The target is transmembrane protein 229B: MASAEPLTALSRWYLYAIHGYFCEVMFTAAWEFVVNLNWKFPGVTSVWALFIYGTSILIVERMYLRLRGRCPLLLRCLIYTLWTYLWEFTTGFILRQFNACPWDYSQFDFDFMGLITLEYAVPWFCGALIMEQFIIRNTLRLRFDKDAEPGEPSGALALANGHVKTD

The starting binder is a nanobody, numbered sequentially rather than by an antibody scheme: QVQLVESGGGSVQAGGSLRLSCAASGYTGPIPRRAWFRQAPGKGDERVAVIVRKNGRTNYADSVKGRFTISQDNAKNTVYLQMNSLKPEDTALYYCASNDRAGKFAAFQNWGQGTQVTVSS

Modelled complex:
Amino acid sequence: MASAEPLTALSRWYLYAIHGYFCEVMFTAAWEFVVNLNWKFPGVTSVWALFIYGTSILIVERMYLRLRGRCPLLLRCLIYTLWTYLWEFTTGFILRQFNACPWDYSQFDFDFMGLITLEYAVPWFCGALIMEQFIIRNTLRLRFDKDAEPGEPSGALALANGHVKTD
Amino acid sequence: QVQLVESGGGSVQAGGSLRLSCAASGYTGPIPRRAWFRQAPGKGDERVAVIVRKNGRTNYADSVKGRFTISQDNAKNTVYLQMNSLKPEDTALYYCASNDRAGKFAAFQNWGQGTQVTVSS
């Protein structure tokens, strides 16, 4: 039987970090376009965002595993949104002590200490939905086949016979 | 290309007042945040005051609270820094800065050349 192993927590953290980072670039570009009609679509983020998103989404993964059979999707996404606010406030507050926080919501009407803002509730909810339904679920399905060479399909004998066999 | 031009600096006795101005030109959209920074000799930059264009909210360094007031005239695209009860430690080169980008990222992109404020004992 092929040695198919689930991704390690470090590997899942990495995938979550890069996807969170990517989504931030896309979202900030869209926001700049909507507000300033900037067709160059400049997206912006910080290297800190890799570590903040990777860790946050790994925690959301754990919440998903505990909640998926007990809570409907919308309630789960509300819970993830509240977690995201807690994590954003905590990481932003810590970074601010080192003059290193790259964001400031003070130009929004419903901010708290410039570290979080209610205007981002819908974006955080939509981001949580995307993270659970596409990123977390697919990442949990991924397996490494450590017995195969990179790029070779599992069950090389099955390919030689022209059929895919069960590993 | 946003240009920021400071004015109103000079010399004043301790306890006196000055009013700095920063006029903005060359912008293509709203200027969501404008700020005053200062750099004293031998020290790093200090953010003195920030004003948010949309709602007029302000933020001040602890060292100047109650003495300095930032304000704006959006029709003239100008921000002001009213500095009262000046102390010798307020002696610095005062810079204006602006953030043109929408959203949450707060880096200031545009900087003026600065105006010298000197407070003598």
């Amino acid at each position: 039987m092929a040695s198919a192993e689930p991704l390690t927590a470090l590997s899942r953290w990495y995938l979550y970090a890069i996807h969170g980072y990517f989504c931030e670039v896309m979202f900030t570009a869209a926001w700049e376009f909507v507000v300033n009609l900037n067709w160059k679509f400049p997206g912006v983020t910080s290297v800190w965002a890799l570590f903040i998103y990777g860790t946050s989404i790994l925690i959301v993964e754990r919440m998903y595993l505990r909640l998926r059979g007990r809570c409907p999707l919308l309630l789960r996404c509300l819970i993830y949104t509240l977690w995201t606010y807690l994590w954003e406030f905590t990481t932003g507050f810590i970074l601010r002590q080192f003059n290193a926080c790259p964001w400031d919501y003070s130009q929004f009407d419903f901010d708290f200490m410039g570290l979080i803002t209610l205007e981002y509730a819908v974006p955080w909810f939509c981001g949580a939905l995307i993270m659970e339904q596409f990123i977390i679920r697919n990442t949990l399905r991924l397996r490494f086949d450590k017995d195969a060479e990179p790029g070779e399909p599992s069950g090389a004998l099955a390919l030689a016979n022209g059929h895919v066999k069960t590993d | 290309q946003v240009q920021l031009v400071e004015s109103g600096g000079g010399s004043v006795q301790a306890g006196g007042s000055l009013r700095l101005s920063c006029a903005a030109s060359g912008y293509t959209g709203p200027i969501p945040r404008r700020a005053w920074f200062r750099q004293a000799p031998g020290k790093g930059d200090e953010r003195v005051a920030v004003i948010v264009r949309k709602n007029g909210r302000t933020n001040y360094a602890d060292s100047v609270k109650g003495r300095f007031t930032i304000s704006q005239d959006n029709a003239k695209n100008t921000v002001y820094l009213q500095m009262n009860s000046l102390k010798p430690e307020d002696t610095a080169l005062y810079y204006c800065a602006s953030n043109d980008r929408a959203g949450k990222f707060a880096a200031f992109q545009n900087w003026g050349q600065g105006t010298q404020v000197t407070v003598s004992s």

Every structure and binding outcome here is computed from modelled complexes, and none is measured.

The first candidate changes the binder by V52T, R101Y and K104Y, and the model suggests that affinity falls. In the starting design, V52 of CDR2 rests on target S106 and Q107. In CDR3, R101 hydrogen-bonds to the target backbone at T28 and P42, while K104 forms a salt bridge with target E24. Tyrosines remove both positive charges, a possible cause, but the candidate cannot be placed reliably. The starting design remains the incumbent.

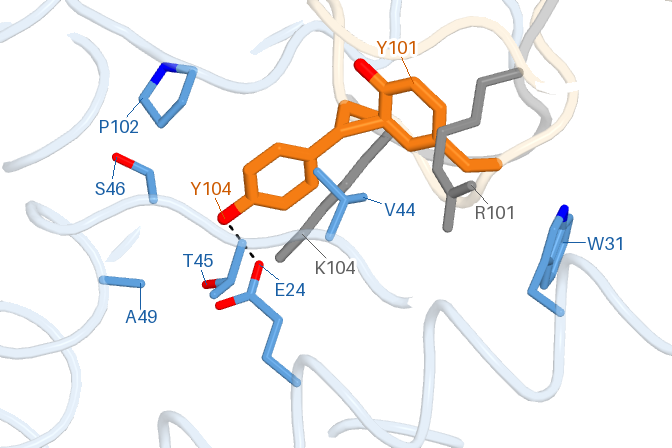
K104Y and R101Y near target E24, W31 and V44, with old side chains gray, new ones orange and target residues blue. These views use one predicted model apiece and draw its polar contacts as dashes; the text goes by what most predictions agree on, which may be fewer bonds.

Bearing G103T and F105P, the binder is predicted to bind less strongly. Its G103 makes a backbone hydrogen bond to target Q107, and F105 lies against target E24, T28, V44, T45 and P102. The new contacts are uncertain, though proline may constrain CDR3 unfavorably.

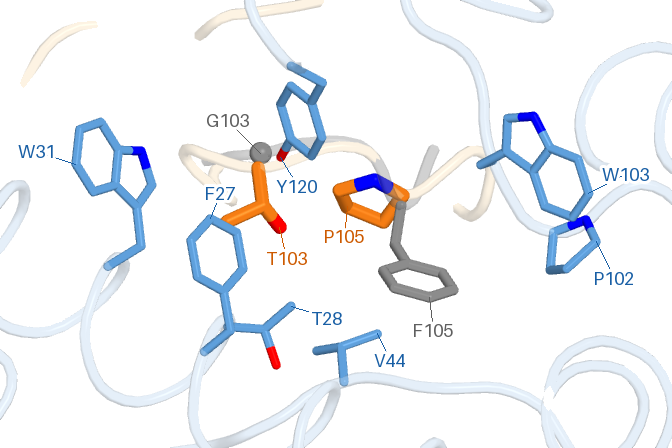
F105P and G103T with target T28, W31, V44 and P102.

On this prediction, P32K and R33Y in CDR1 would weaken binding. P32 only grazes target Q107, but R33 forms a salt bridge with target D104. No dependable pose emerges, and tyrosine's inability to supply that charge is a plausible reason.

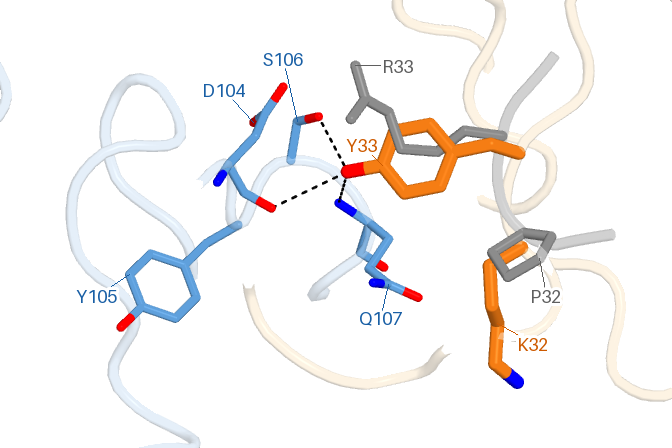
R33Y and P32K beside target D104 through Q107.

For G103A with F105M, the predicted call is about no change in binding, so the incumbent stays. Alanine keeps the backbone bond to target Q107. Methionine retains only target V44 of the ring's partners, and binder R101 loses its bond to target P42 and its contact with V44. The ring's broad packing may thus be dispensable, unless alanine compensates.

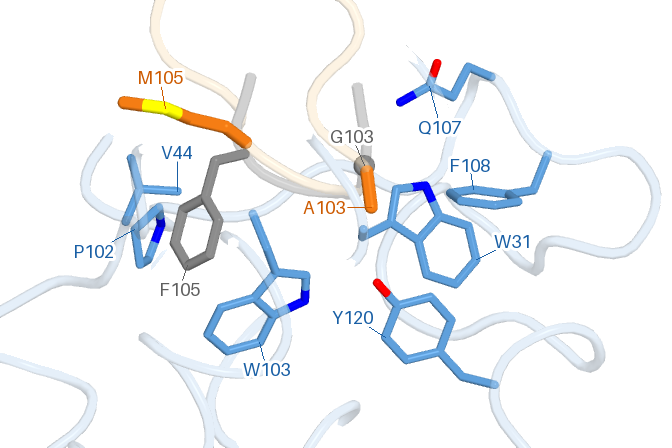
F105M and G103A among target W31, V44, P102 and Q107.

What R33G, V52A and G103T produce is weaker predicted binding. Glycine removes the charge paired with target D104, and alanine shortens the side chain lying on target S106 and Q107. Without a trustworthy pose, threonine's part cannot be separated from these losses.

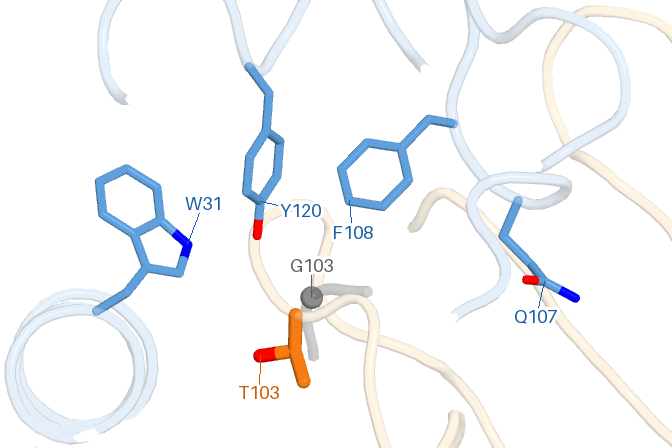
G103T with target W31, Q107, F108 and Y120.

With K54R and N55L in place, the target is expected to be engaged less well than by the incumbent. In CDR2, K54 pairs with target D109, while N55 skims target S106 through F108. Arginine preserves the charge and the new arrangement is unresolved, so the contacts do not explain the decline.

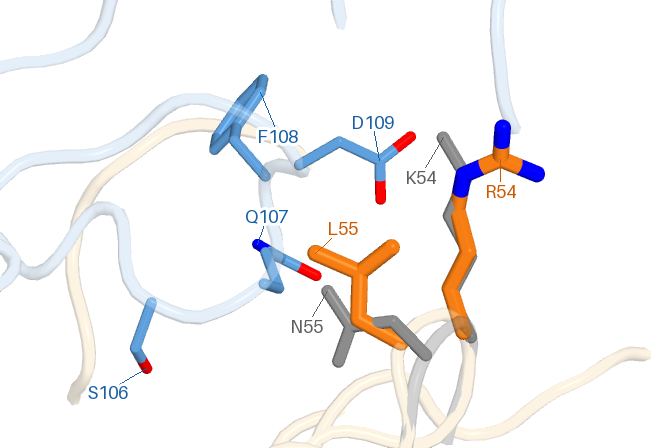
N55L and K54R laid onto the earlier design's pose, beside target S106 through D109.

The model suggests that K54Y and F105N leave affinity lower than before. Tyrosine cannot form the salt bridge to target D109, and asparagine offers less surface to target V44 and its neighbors. Either could matter, as the complex is poorly defined.

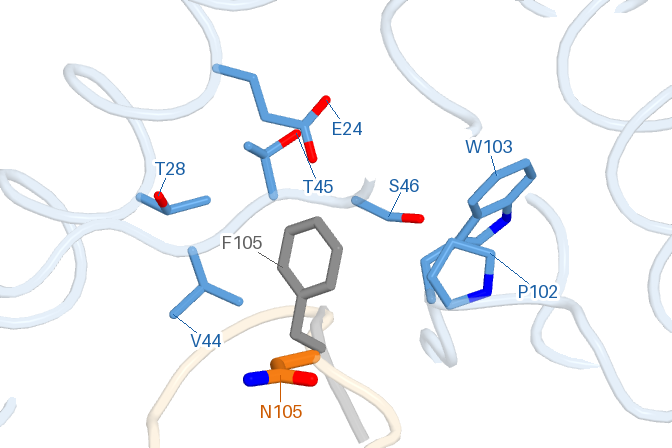
F105N facing target E24, T28, V44 and P102.

Carrying N55K and A102N, the binder holds the target less strongly in the model and finds no settled position. N55 has little contact to lose, whereas A102 fits against target V35 and bonds through its backbone to target E32. A larger, polar side chain may suit that spot poorly.

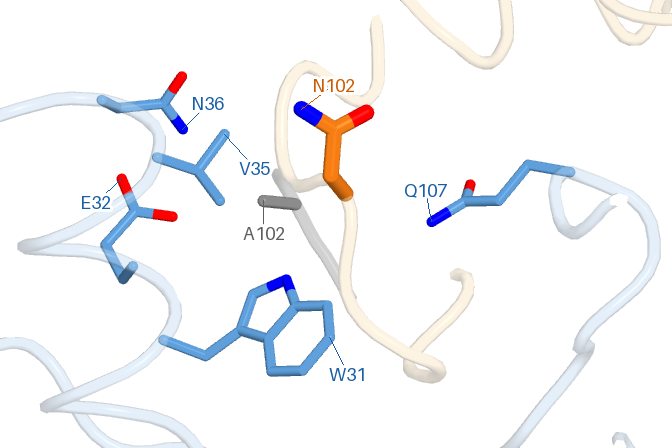
A102N near target W31, E32, V35 and N36.

R57S and A106K would, on this prediction, make binding far weaker. Serine gives up CDR2's salt bridge to target D111, and lysine puts a long, charged chain where alanine just brushes target P102 and D104. Lost attraction and crowding are both possible, but no reliable pose distinguishes them.

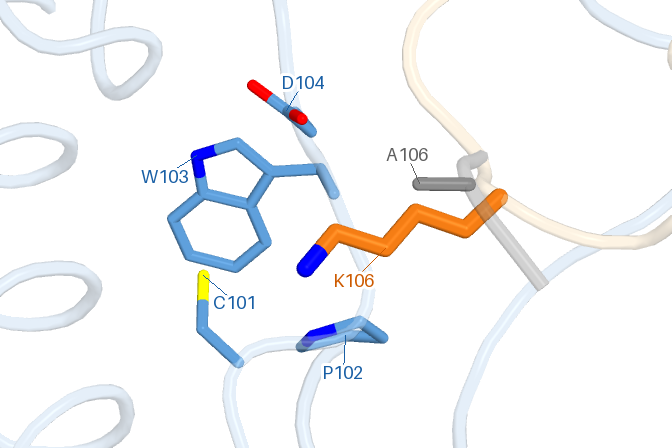
A106K beside target C101 through D104.

For G29D, R101Y and A102L, the computed verdict is reduced binding, with the new contacts undetermined. G29 in CDR1 has no steady partner. Suspicion therefore falls on losing arginine's hydrogen bonds to the target backbone, or on adding bulk beside target V35.

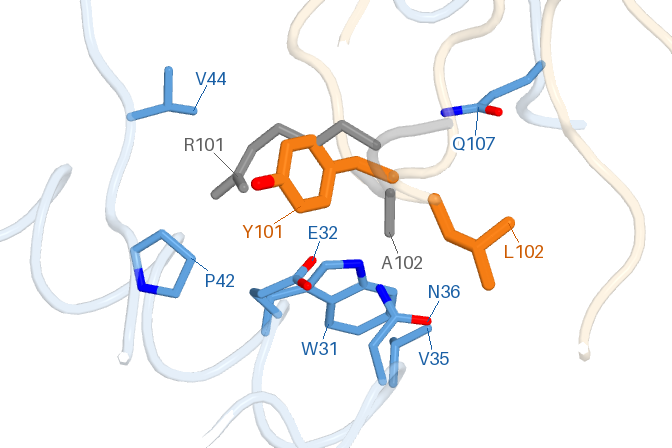
R101Y and A102L with target E32, V35, P42 and V44.

Together, D100T and F105S produce tighter predicted binding. Binder D100 hardly meets target N36, whereas T100 forms a backbone hydrogen bond with it. Serine keeps only glancing contact with target V44 and P102, but binder A106 now settles against target W103. The loop may seat better without the ring, or benefit from shedding a negative charge near an acidic surface. Both changes pass into the new incumbent.

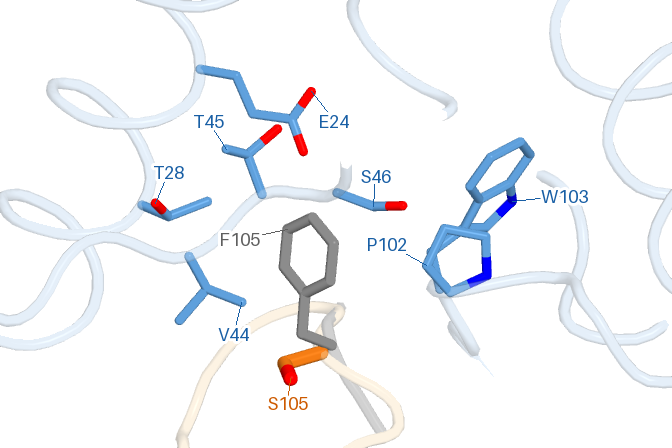
F105S among target T28, V44, P102 and W103.

With R57K, G103T and K104H added, the modelled binder engages the target better than the incumbent does. K57 preserves the salt bridge to target D111. T103 keeps the backbone bond to target Q107 and adds packing on the helical T28 and W31. H104 exchanges lysine's salt bridge with target E24 for hydrogen bonds to E24 and Y120, still nestling among target W103, Y105 and Y120.

These gains apparently outweigh the loss of T100's bond to target N36, along with R101's bond to target P42 and contact with E32. All three changes are carried forward. G103T also appears in two losing candidates, which suggests that its companions or its surroundings decide those results.

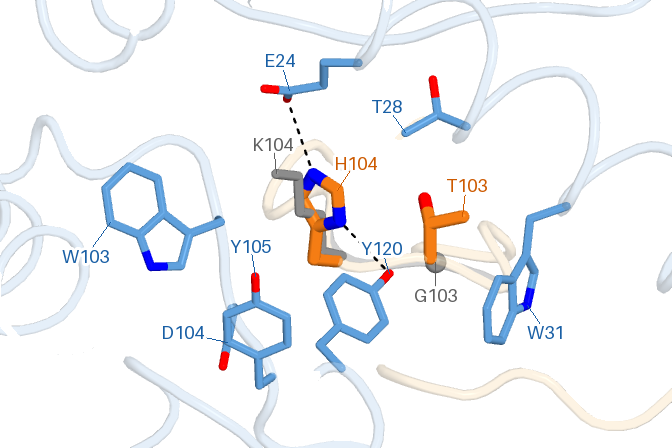
K104H and G103T with target E24, T28, W31 and Y120.

The model suggests that R101L and A106R lower affinity. Leucine touches target E32 but gives up arginine's packing on target P42 and V44 and the backbone bond to Q107. R106 reaches target C101 and D104, yet loses alanine's backbone-to-backbone bond with target P102. The new contacts seem a poor exchange for those anchors.

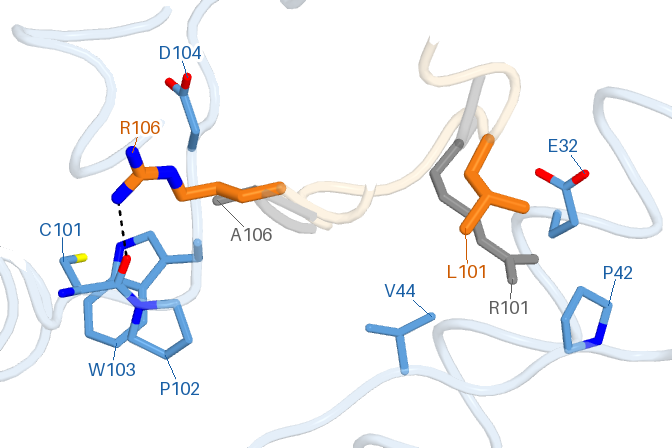
A106R and R101L near target E32, P42, C101 and P102.

Bearing R33E and T103V, the binder is predicted to bind far less strongly, with no credible pose. Glutamate sets a negative charge against target D104, probably turning attraction into repulsion. Valine keeps threonine's shape but removes its hydroxyl near target T28 and W31, and its share is unknown.

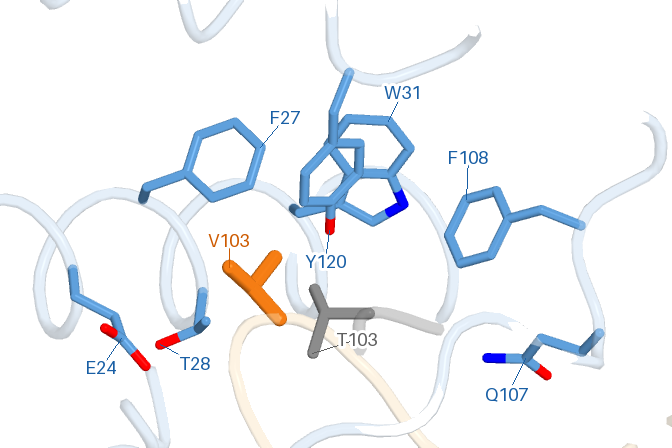
T103V laid onto the earlier design's pose, near target T28, W31 and Q107.

On this prediction, A102L and T103L would make binding weaker. L102 still meets target V35 but loses the backbone bond to E32. L103 retains threonine's partners and adds target F27 and Y120. Wider hydrophobic contact is not enough here, perhaps because two bulky side chains displace the loop.

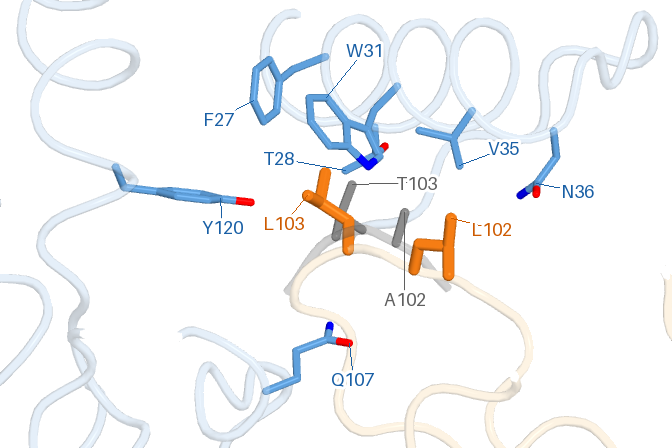
T103L and A102L against target F27, W31, V35 and Y120.

For P32G, A102L and A106D, the predicted call is greatly reduced binding. Glycine may loosen CDR1 near target Q107, leucine again adds bulk by target V35, and aspartate brings a charge to the contact with target P102 and W103, close to acidic D104. These remain conjectures, since the candidate's placement is uncertain.

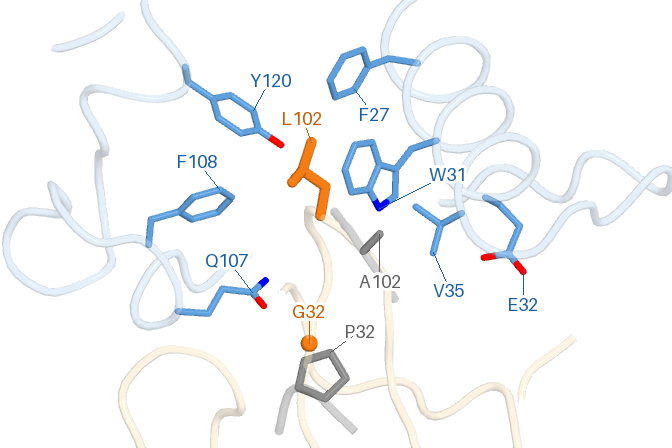
A102L and P32G with target W31, E32, V35 and Q107.

What P32R and T100V produce in the model is tighter binding. Where proline scarcely reaches target Q107, arginine lies against it and hydrogen-bonds to target N36. V100 restores the backbone bond to N36, which needs no side-chain hydroxyl, although binder R101 loses contact with target V44. Either change may be responsible, and both are kept.

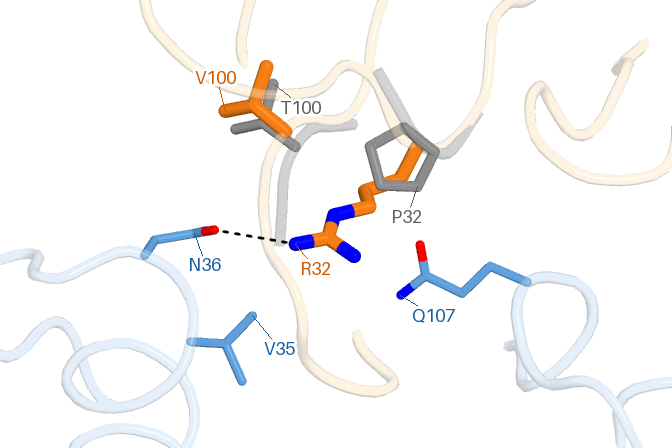
P32R and T100V beside target V35, N36 and Q107.

This candidate is the best overall, predicted to bind far better than the start, with moderate confidence in its modelled interface: QVQLVESGGGSVQAGGSLRLSCAASGYTGPIRRRAWFRQAPGKGDERVAVIVRKNGKTNYADSVKGRFTISQDNAKNTVYLQMNSLKPEDTALYYCASNVRATHSAAFQNWGQGTQVTVSS

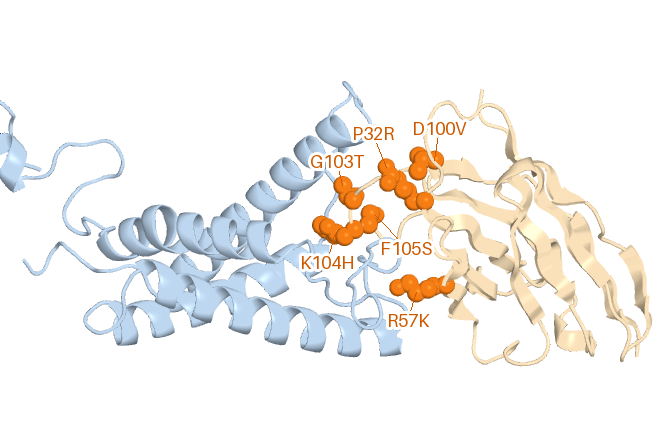
The whole final complex, with the target pale blue, the binder pale orange and side chains that differ from the start as orange spheres.

The predictions favor a binder that answers the target's acidic loop with positive charges: R33 for target D104, K54 for D109, and lysine or arginine at binder position 57 for D111. Nearby, binder V52 covers target S106 and Q107, and the long, polar R32 spans target Q107 and N36.

In CDR3 they favor compact side chains that permit backbone hydrogen bonds: V100 to target N36, A102 to target W31, E32 and Q107, T103 to target Q107, and A106 to target P102. Binder R101 lies along target E32 and P42, while H104 supplies a polar ring suited to target E24 and the aromatic residues around it. Serine suffices at binder position 105.

The predictions disfavor removing or reversing the charges facing the acidic loop, replacing binder R101 with tyrosine or leucine, enlarging A102, and putting a charge at binder position 106. Because every candidate combines changes, each of these preferences is an inference from combinations.